Interviewer: The target is a peptidoglycan-binding domain-containing protein from Streptomyces, possibly just one domain of it: MPGEGEEEAVTLSLGSSGPEVRELQRRLEAVWAYHGRINGRFDEEVQEAVARYQSWRYVQDDPEGVYGPTTRRLLEENTPEV

The starting binder is a nanobody: EVQLVESGGGLVQPGGSLRLSCAASGFTLSDFIMSWVRQAPGKGLEWIGVISFSGRTKYNPSLKSLVTISRDNSKNTLYLQMNSLRAEDTATYYCARTIFFNPGTLIIEFDIWGQGTTVTVSS

In silico complex, binder last:
């Protein structure tokens, strides 16, 4: 069973890769949390960007630097044209 | 104890230049997006521009040729350089810590403000 209901999409973290990470990178760039390459690799720079965004938005429900359901919901709401 | 303190305002002649400072305490400037905003007497707030954690900037298009935002991380201080000042640039200038900025939609939100510094452009 996929755990990917609309509020339970795949959690991304250090070591993740693929089109979902490219989408994350684009969204983080759109809010100026990330200025690195859009290469689909969740490296330490992406981790720092996720943590930075979480700090700005006071996200408490997801681990620091982990793109979980709460962080995803906020970032997607804030970047609708991505 | 998070605090932003602006300084450098004063009276300046039309055509003149002025550099404003914003000293931050209680947090590291380079961890946040920072903004300059102004309010002319009797008017609403006008966004001037932002600087990202990495130093990338974006400005209000109507002010873009007149202003430059910079920061000195070793002093934890943000700057606003203003050139070719006009009477309509008379305002109180604020720096603000930005908790959300989307440059595509120009939606911007702040959590901490300075007290402001007043610039008067007058003969």
């Amino acid at each position: 069973m996929p755990g990917e209901g609309e509020e339970e999409a795949v959690t991304l973290s250090l070591g993740s890769s693929g089109p979902e990470v490219r989408e994350l990178q684009r969204r983080l760039e759109a809010v100026w949390a990330y200025h690195g390459r859009i290469n689909g690799r969740f490296d330490e720079e992406v981790q720092e960007a996720v943590a930075r965004y979480q700090s700005w938005r006071y996200v408490q429900d997801d681990p620091e630097g982990v793109y979980g359901p709460t962080t995803r919901r906020l970032l997607e709401e804030n970047t609708p044209e991505v | 104890e998070v605090q932003l303190v602006e300084s450098g305002g004063g009276l300046v002649q039309p055509g003149g230049s002025l550099r404003l400072s914003c000293a931050a305490s209680g947090f590291t400037l380079s961890d946040f997006i920072m903004s300059w905003v102004r309010q002319a007497p009797g008017k609403g707030l006008e966004w001037i521009g932002v600087i990202s954690f990495s130093g990338r900037t974006k400005y209000n298009p109507s002010l873009k040729s007149l202003v430059t935002i910079s920061r000195d991380n070793s002093k934890n201080t943000l700057y606003l350089q203003m050139n070719s000042l006009r009477a309509e640039d008379t305002a109180t200038y604020y720096c603000a810590r930005t908790i959300f900025f989307n440059p595509g939609t120009l939606i911007i939100e702040f959590d901490i403000w300075g007290q402001g510094t007043t610039v008067t452009v007058s003969s």

Where does it sit?

Designer: On a patch of helices and loops that includes the target's Glu29 to His35, Arg52, Ser55 to Tyr58, and Asn78. Numbering is sequential along each chain, with no antibody scheme. Every structure and change in binding here is predicted, not measured. Each round mutates the best design so far, the template.

Interviewer: Does K58W, in CDR2, make the nanobody a weaker binder?

Designer: Not weaker, just about equivalent in the prediction. The lysine rests against the target's Trp32, and tryptophan does the same. The larger ring finds no new partner, and the template keeps lysine.

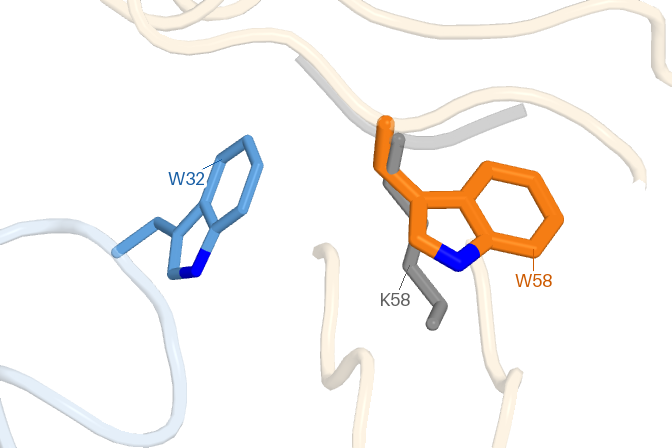
K58W beside the target's Trp32, with the old side chain gray, the new one orange and the target blue. In every panel, a dashed line is a polar contact in that particular model; only those that persist from model to model count as bonds in the text.

Interviewer: How does S52I, also in CDR2, fare against the template?

Designer: It is predicted to fare worse. The serine lies against the target's Trp32 and hydrogen-bonds to its His35. With isoleucine there is no reliable pose to inspect, but a branched side chain without a hydroxyl may be a poor fit there. Serine stays.

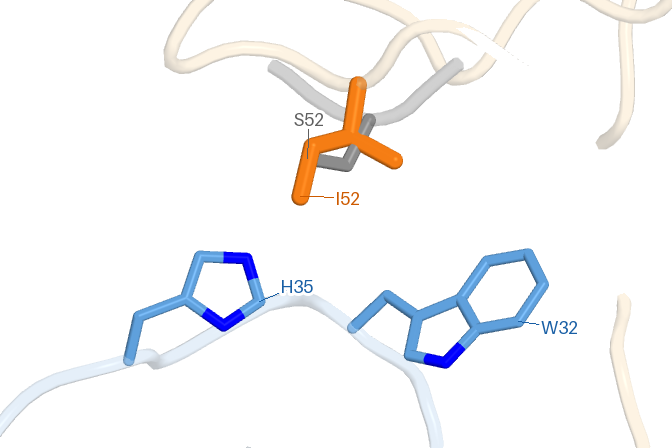
S52I with the target's Trp32 and His35.

Interviewer: Is I99V, in CDR3, beneficial, detrimental or neutral?

Designer: Neutral, as modelled. Isoleucine only grazes the target's Trp56 and Arg57, while valine has a backbone hydrogen bond to that arginine. The binder's Ile33 gains contact with target Trp32, but its Phe100 leaves target Arg57. These shifts may cancel, and the mutation is not kept.

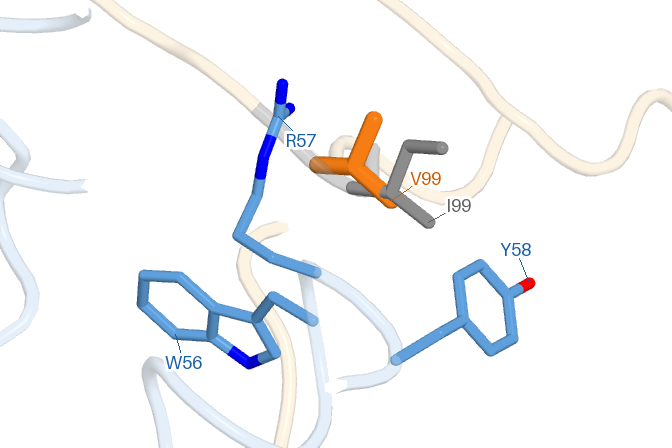
I99V with the target's Trp56, Arg57 and Tyr58.

Interviewer: Is R56Y, in CDR2, tolerated without loss of affinity?

Designer: Yes, with predicted affinity about unchanged. Tyrosine preserves the arginine's packing against the target's Trp32 and His35, but gives up a hydrogen bond to that histidine and a salt bridge to target Glu29. Packing may matter more here than those polar links. The template retains arginine.

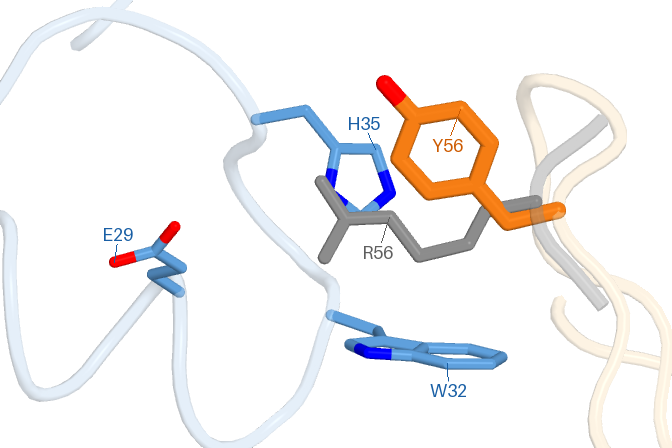
R56Y with the target's Glu29, Trp32 and His35.

Interviewer: In what direction, if any, does D31I in CDR1 move binding?

Designer: Upward, by prediction, so it enters the template. The backbone hydrogen bond to target Trp56 survives, and isoleucine adds packing against target Arg52. Arginine has a hydrocarbon stem as well as a charge, which may explain why a nonpolar neighbour suits it. Nearby, binder Phe32 reaches target Ser55 and binder Phe53 trades target Trp56 for Tyr34, while binder Phe100 loses target Arg57.

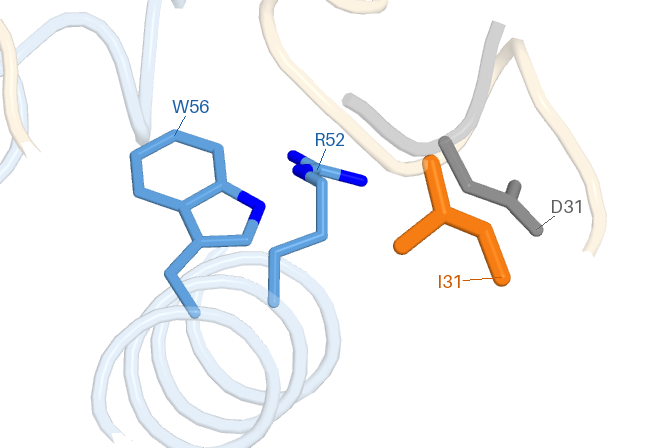
D31I with the target's Arg52 and Trp56.

Interviewer: Does S52L weaken this new template?

Designer: Yes, it is predicted to bind far more weakly. Serine has its contact with target Trp32 and its hydrogen bond to target His35, whereas the leucine variant finds no dependable placement. As with isoleucine, crowding is a plausible cause. The template is unchanged.

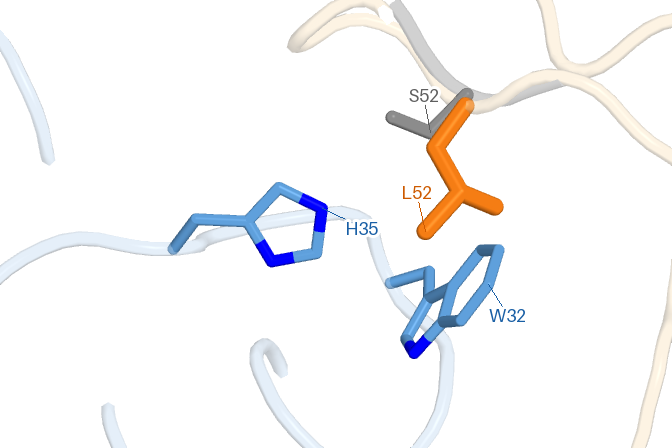
S52L laid onto the earlier design's pose, with the target's Trp32 and His35.

Interviewer: How does the neighbouring F53P fare?

Designer: Far worse in the prediction, so phenylalanine stays. Its ring touches the target's Trp32, Ala33, Tyr34, His35 and Arg52, spanning two stretches of the site. The proline variant's pose is too uncertain to read. Proline presumably cannot cover that surface, and it may also distort CDR2.

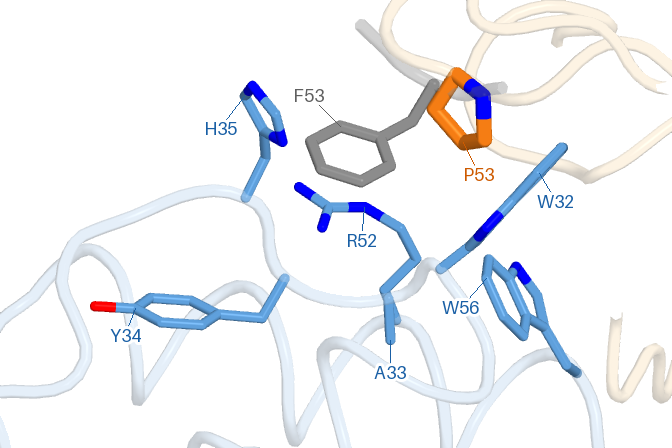
F53P with the target's Trp32 to His35, Arg52 and Trp56.

Interviewer: Which label fits F32L in CDR1: beneficial, detrimental or neutral?

Designer: Detrimental, as computed, and it is dropped. Phenylalanine lies against the target's Ser55 and Trp56, while leucine merely brushes the tryptophan. Binder Phe53 swaps back from target Tyr34 to Trp56, binder Ile31 loses target Arg52, and binder Ser52 loses its hydrogen bond to target His35. The ring seems to help position its neighbours too.

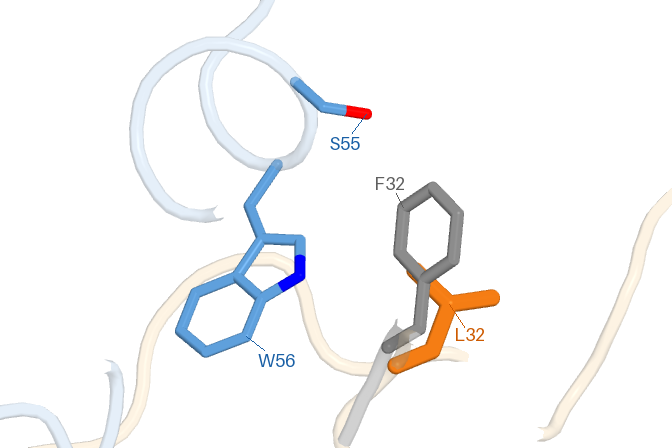
F32L with the target's Ser55 and Trp56.

Interviewer: Can CDR3 take I99F without losing affinity?

Designer: Yes, and predicted affinity even improves greatly. In this template isoleucine touches target Trp56; phenylalanine instead lies against the target's Arg57 and Tyr58. An aromatic face suits both a flat, charged guanidinium group and another ring, which probably accounts for the gain. Binder Ser54 also gains a hydrogen bond to target His35 and binder Pro103 meets target Ala30, though binder Phe100 leaves target Val31. This becomes the template.

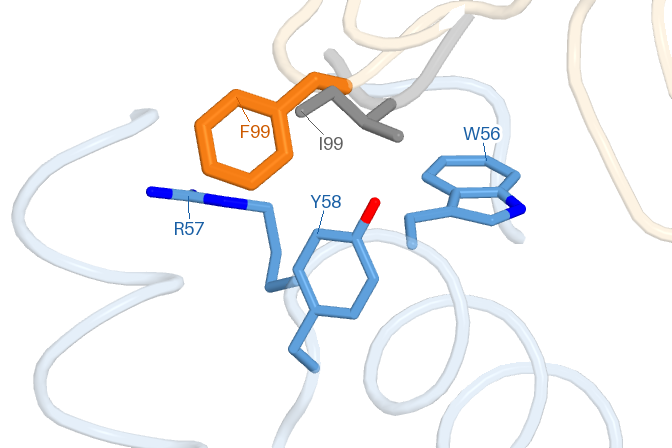
I99F with the target's Trp56, Arg57 and Tyr58.

Interviewer: Which way, if any, does F101R in the same loop move binding?

Designer: Sharply downward, in the model. The backbone hydrogen bond to target Asn78 remains, but the ring's packing on target Trp32 goes, and the new positive charge sits near target Arg57, probably repelling it. Binder Phe99 loses that arginine, among other lost contacts. Binder Phe100 moves onto the tryptophan, apparently without compensating. Phenylalanine is retained.

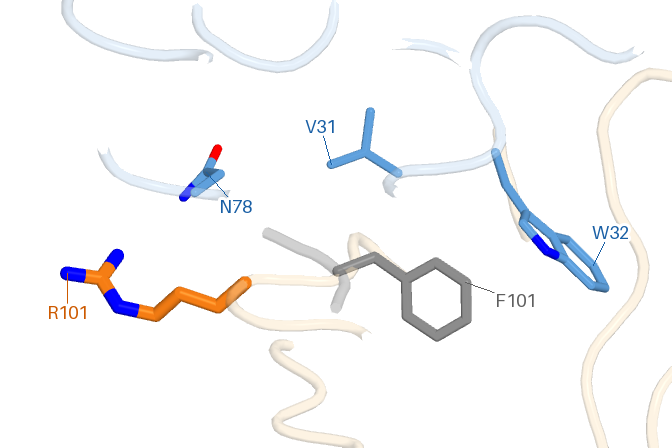
F101R with the target's Val31, Trp32 and Asn78.

Interviewer: Does F100W, next door, make a weaker binder?

Designer: Yes, weaker by prediction, so it is set aside. Phenylalanine touches target Asn78, and tryptophan keeps that contact while adding target Arg57. The contacts don't explain the loss; touching more of the target is no guarantee of improvement.

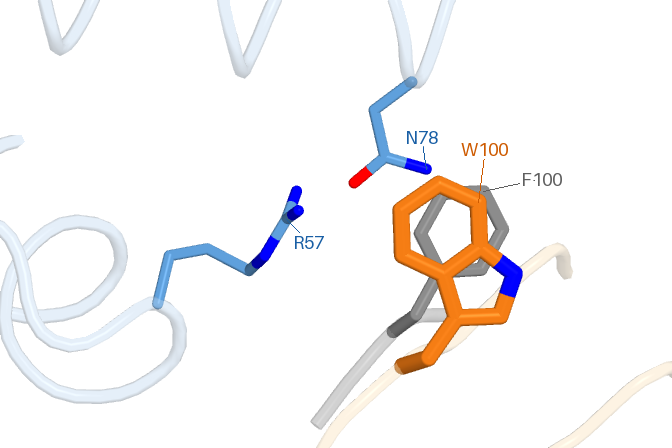
F100W with the target's Arg57 and Asn78.

Interviewer: How does N102L, also in CDR3, compare with the template?

Designer: It is expected to fare about equally. Asparagine only skims the target's Asn78 and Glu81. Leucine settles against target Ala30, but binder Pro103 loses that same alanine, and binder Ser54 loses its bond to target His35. It looks like an even trade, and asparagine stays.

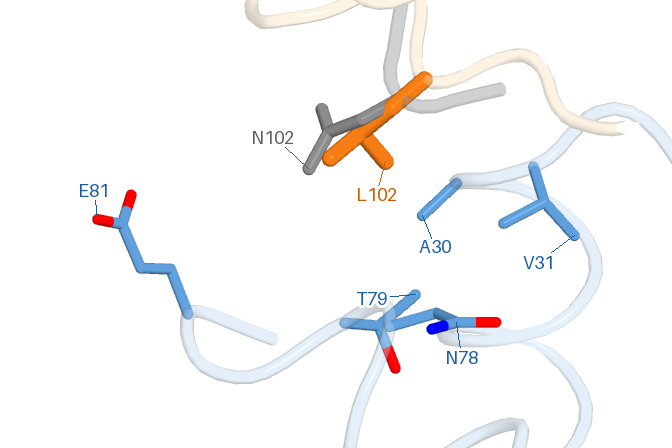
N102L with the target's Ala30, Val31, Asn78, Thr79 and Glu81.

Interviewer: Would you call I33M, in CDR1, beneficial, detrimental or neutral?

Designer: Strongly detrimental, as predicted. Both side chains contact target Trp56, but with methionine, binder Phe99 loses target Tyr58 and binder Pro103 loses target Ala30. Perhaps the compact, branched isoleucine braces CDR3 in a way flexible methionine cannot. The template keeps it.

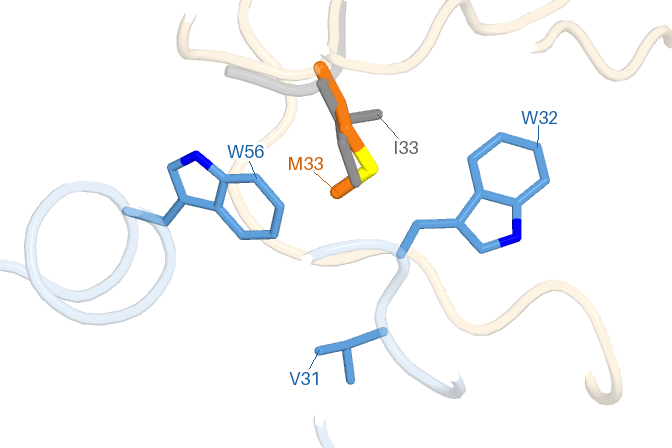
I33M with the target's Val31, Trp32 and Trp56.

Interviewer: Is R97M, at the base of CDR3, tolerated?

Designer: No, much of the predicted affinity is lost, so arginine stays. It hydrogen-bonds to target Tyr58, which methionine hardly reaches. Methionine offers a long chain but no side-chain donor, suggesting that the arginine's polar tip is what counts.

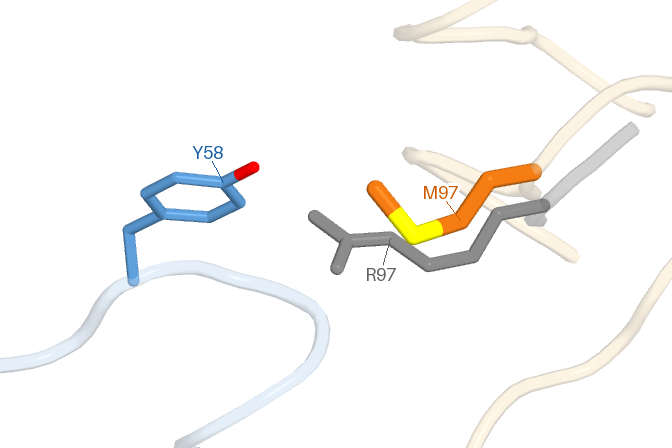
R97M with the target's Tyr58.

Interviewer: Where does P103M, further along CDR3, take binding?

Designer: Downward, according to the prediction. Proline nestles against the target's Ala30 and Trp32. Methionine keeps the tryptophan contact and replaces the alanine packing with a hydrogen bond between backbones. That may not repay the loss of proline's fit and rigidity. It is not carried forward.

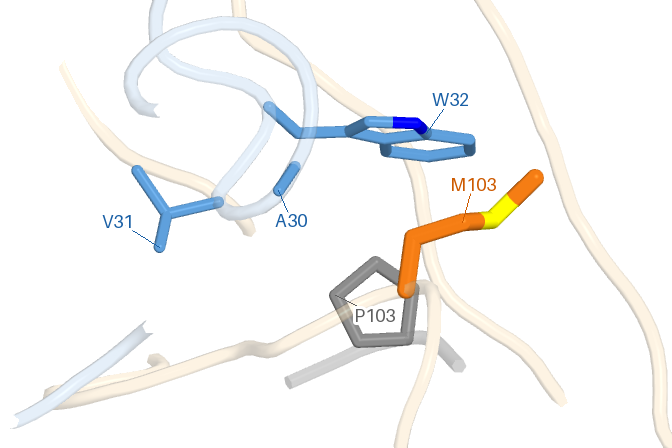
P103M with the target's Ala30, Val31 and Trp32.

Interviewer: Back in CDR2, does S52E weaken binding?

Designer: Yes, severely, as modelled. Serine sits against target Trp32 in this template, and glutamate yields no trustworthy pose. Since isoleucine, leucine and glutamate all do poorly despite their differing chemistry, limited room is the simplest inference. Serine remains.

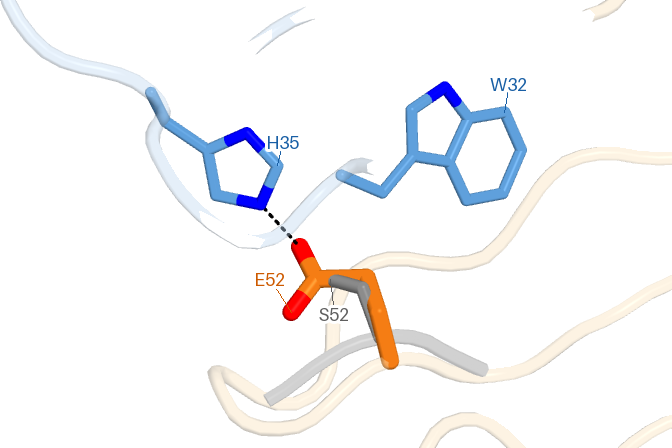
S52E with the target's Trp32 and His35.

Interviewer: How does F99D fare in CDR3?

Designer: Worse, by prediction. The ring's packing against the target's Arg57 and Tyr58 gives way to a backbone hydrogen bond to that arginine. A salt bridge to it does appear, but from binder Glu109 rather than the aspartate. Binder Phe100 gains contacts, while the binder's Phe32, Ser54 and Pro103 lose some. This spot seems to prefer a ring to an opposite charge, and phenylalanine stays.

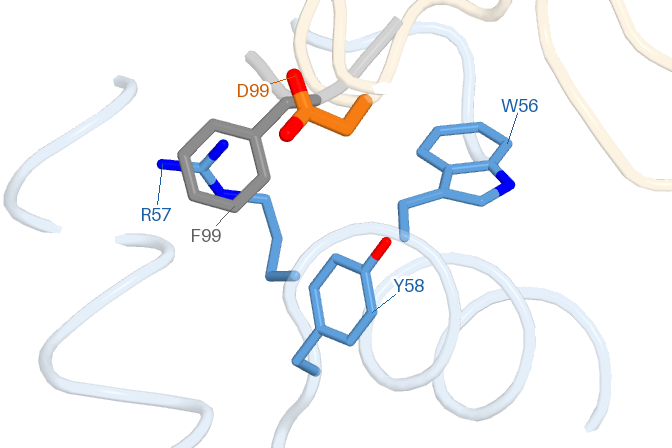
F99D with the target's Trp56, Arg57 and Tyr58.

Interviewer: Choose a label for T98V, in the same loop: beneficial, detrimental or neutral.

Designer: Beneficial, in the prediction, and it joins the template. Neither threonine nor valine makes lasting contact with the target, so contacts don't explain it. Replacing a hydroxyl with a methyl might improve packing within the nanobody and steady its neighbours Arg97 and Phe99, but that is conjecture.

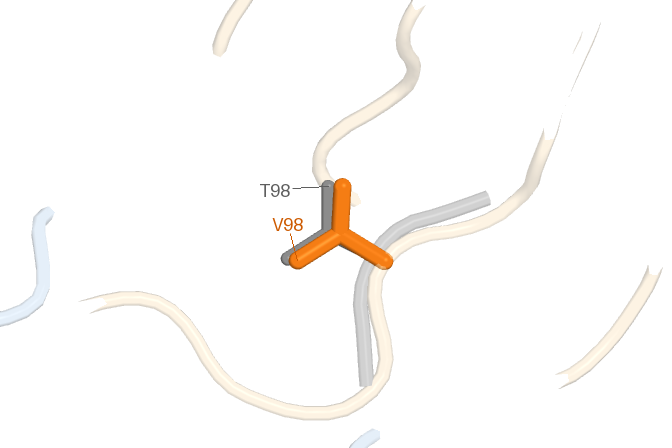
T98V, with no target residue close enough to be drawn.

Interviewer: Which design comes out best overall?

Designer: The one carrying D31I, T98V and I99F. Its interface is confidently modelled, and it is predicted to bind far better than the start: EVQLVESGGGLVQPGGSLRLSCAASGFTLSIFIMSWVRQAPGKGLEWIGVISFSGRTKYNPSLKSLVTISRDNSKNTLYLQMNSLRAEDTATYYCARVFFFNPGTLIIEFDIWGQGTTVTVSS

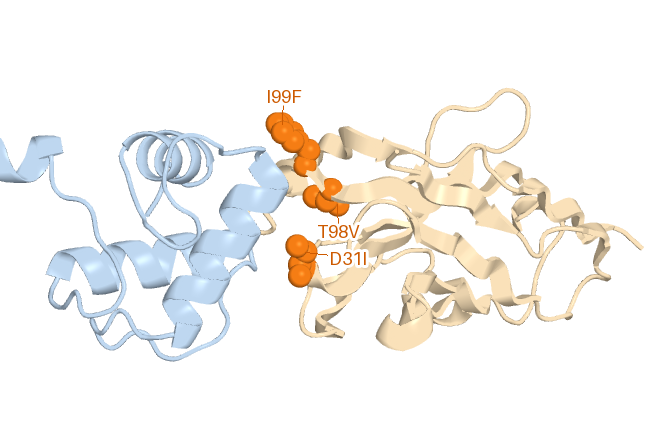
The whole final complex, with the target pale blue, the binder pale orange and the side chains that differ from the start as orange spheres.

Interviewer: So what does this target want from a binder?

Designer: The predictions favor nonpolar and aromatic packing, supported by a few hydrogen bonds. In CDR1, that means Ile31 against the target's Arg52, with aromatic Phe32 and branched Ile33 against its Trp56. In CDR2, they favor a small serine at 52 beside target Trp32, and a broad ring at 53 reaching from that tryptophan to target Arg52.

In CDR3, they favor Arg97 bonding to target Tyr58, valine at 98, and phenylalanine at 99 across target Arg57 and Tyr58. The binder's Phe101 and Pro103 cover target Trp32. Binder positions 56, 58 and 102 each accept the one replacement tried, without predicted gain.

They disfavor larger side chains at binder position 52, removing the rings at 32, 53 or 99, and a positive charge at 101 near target Arg57. Tryptophan at binder position 100 and methionine at 33, 97 or 103 also lower predicted binding, so added bulk or hydrophobicity seems to help only where the shape fits.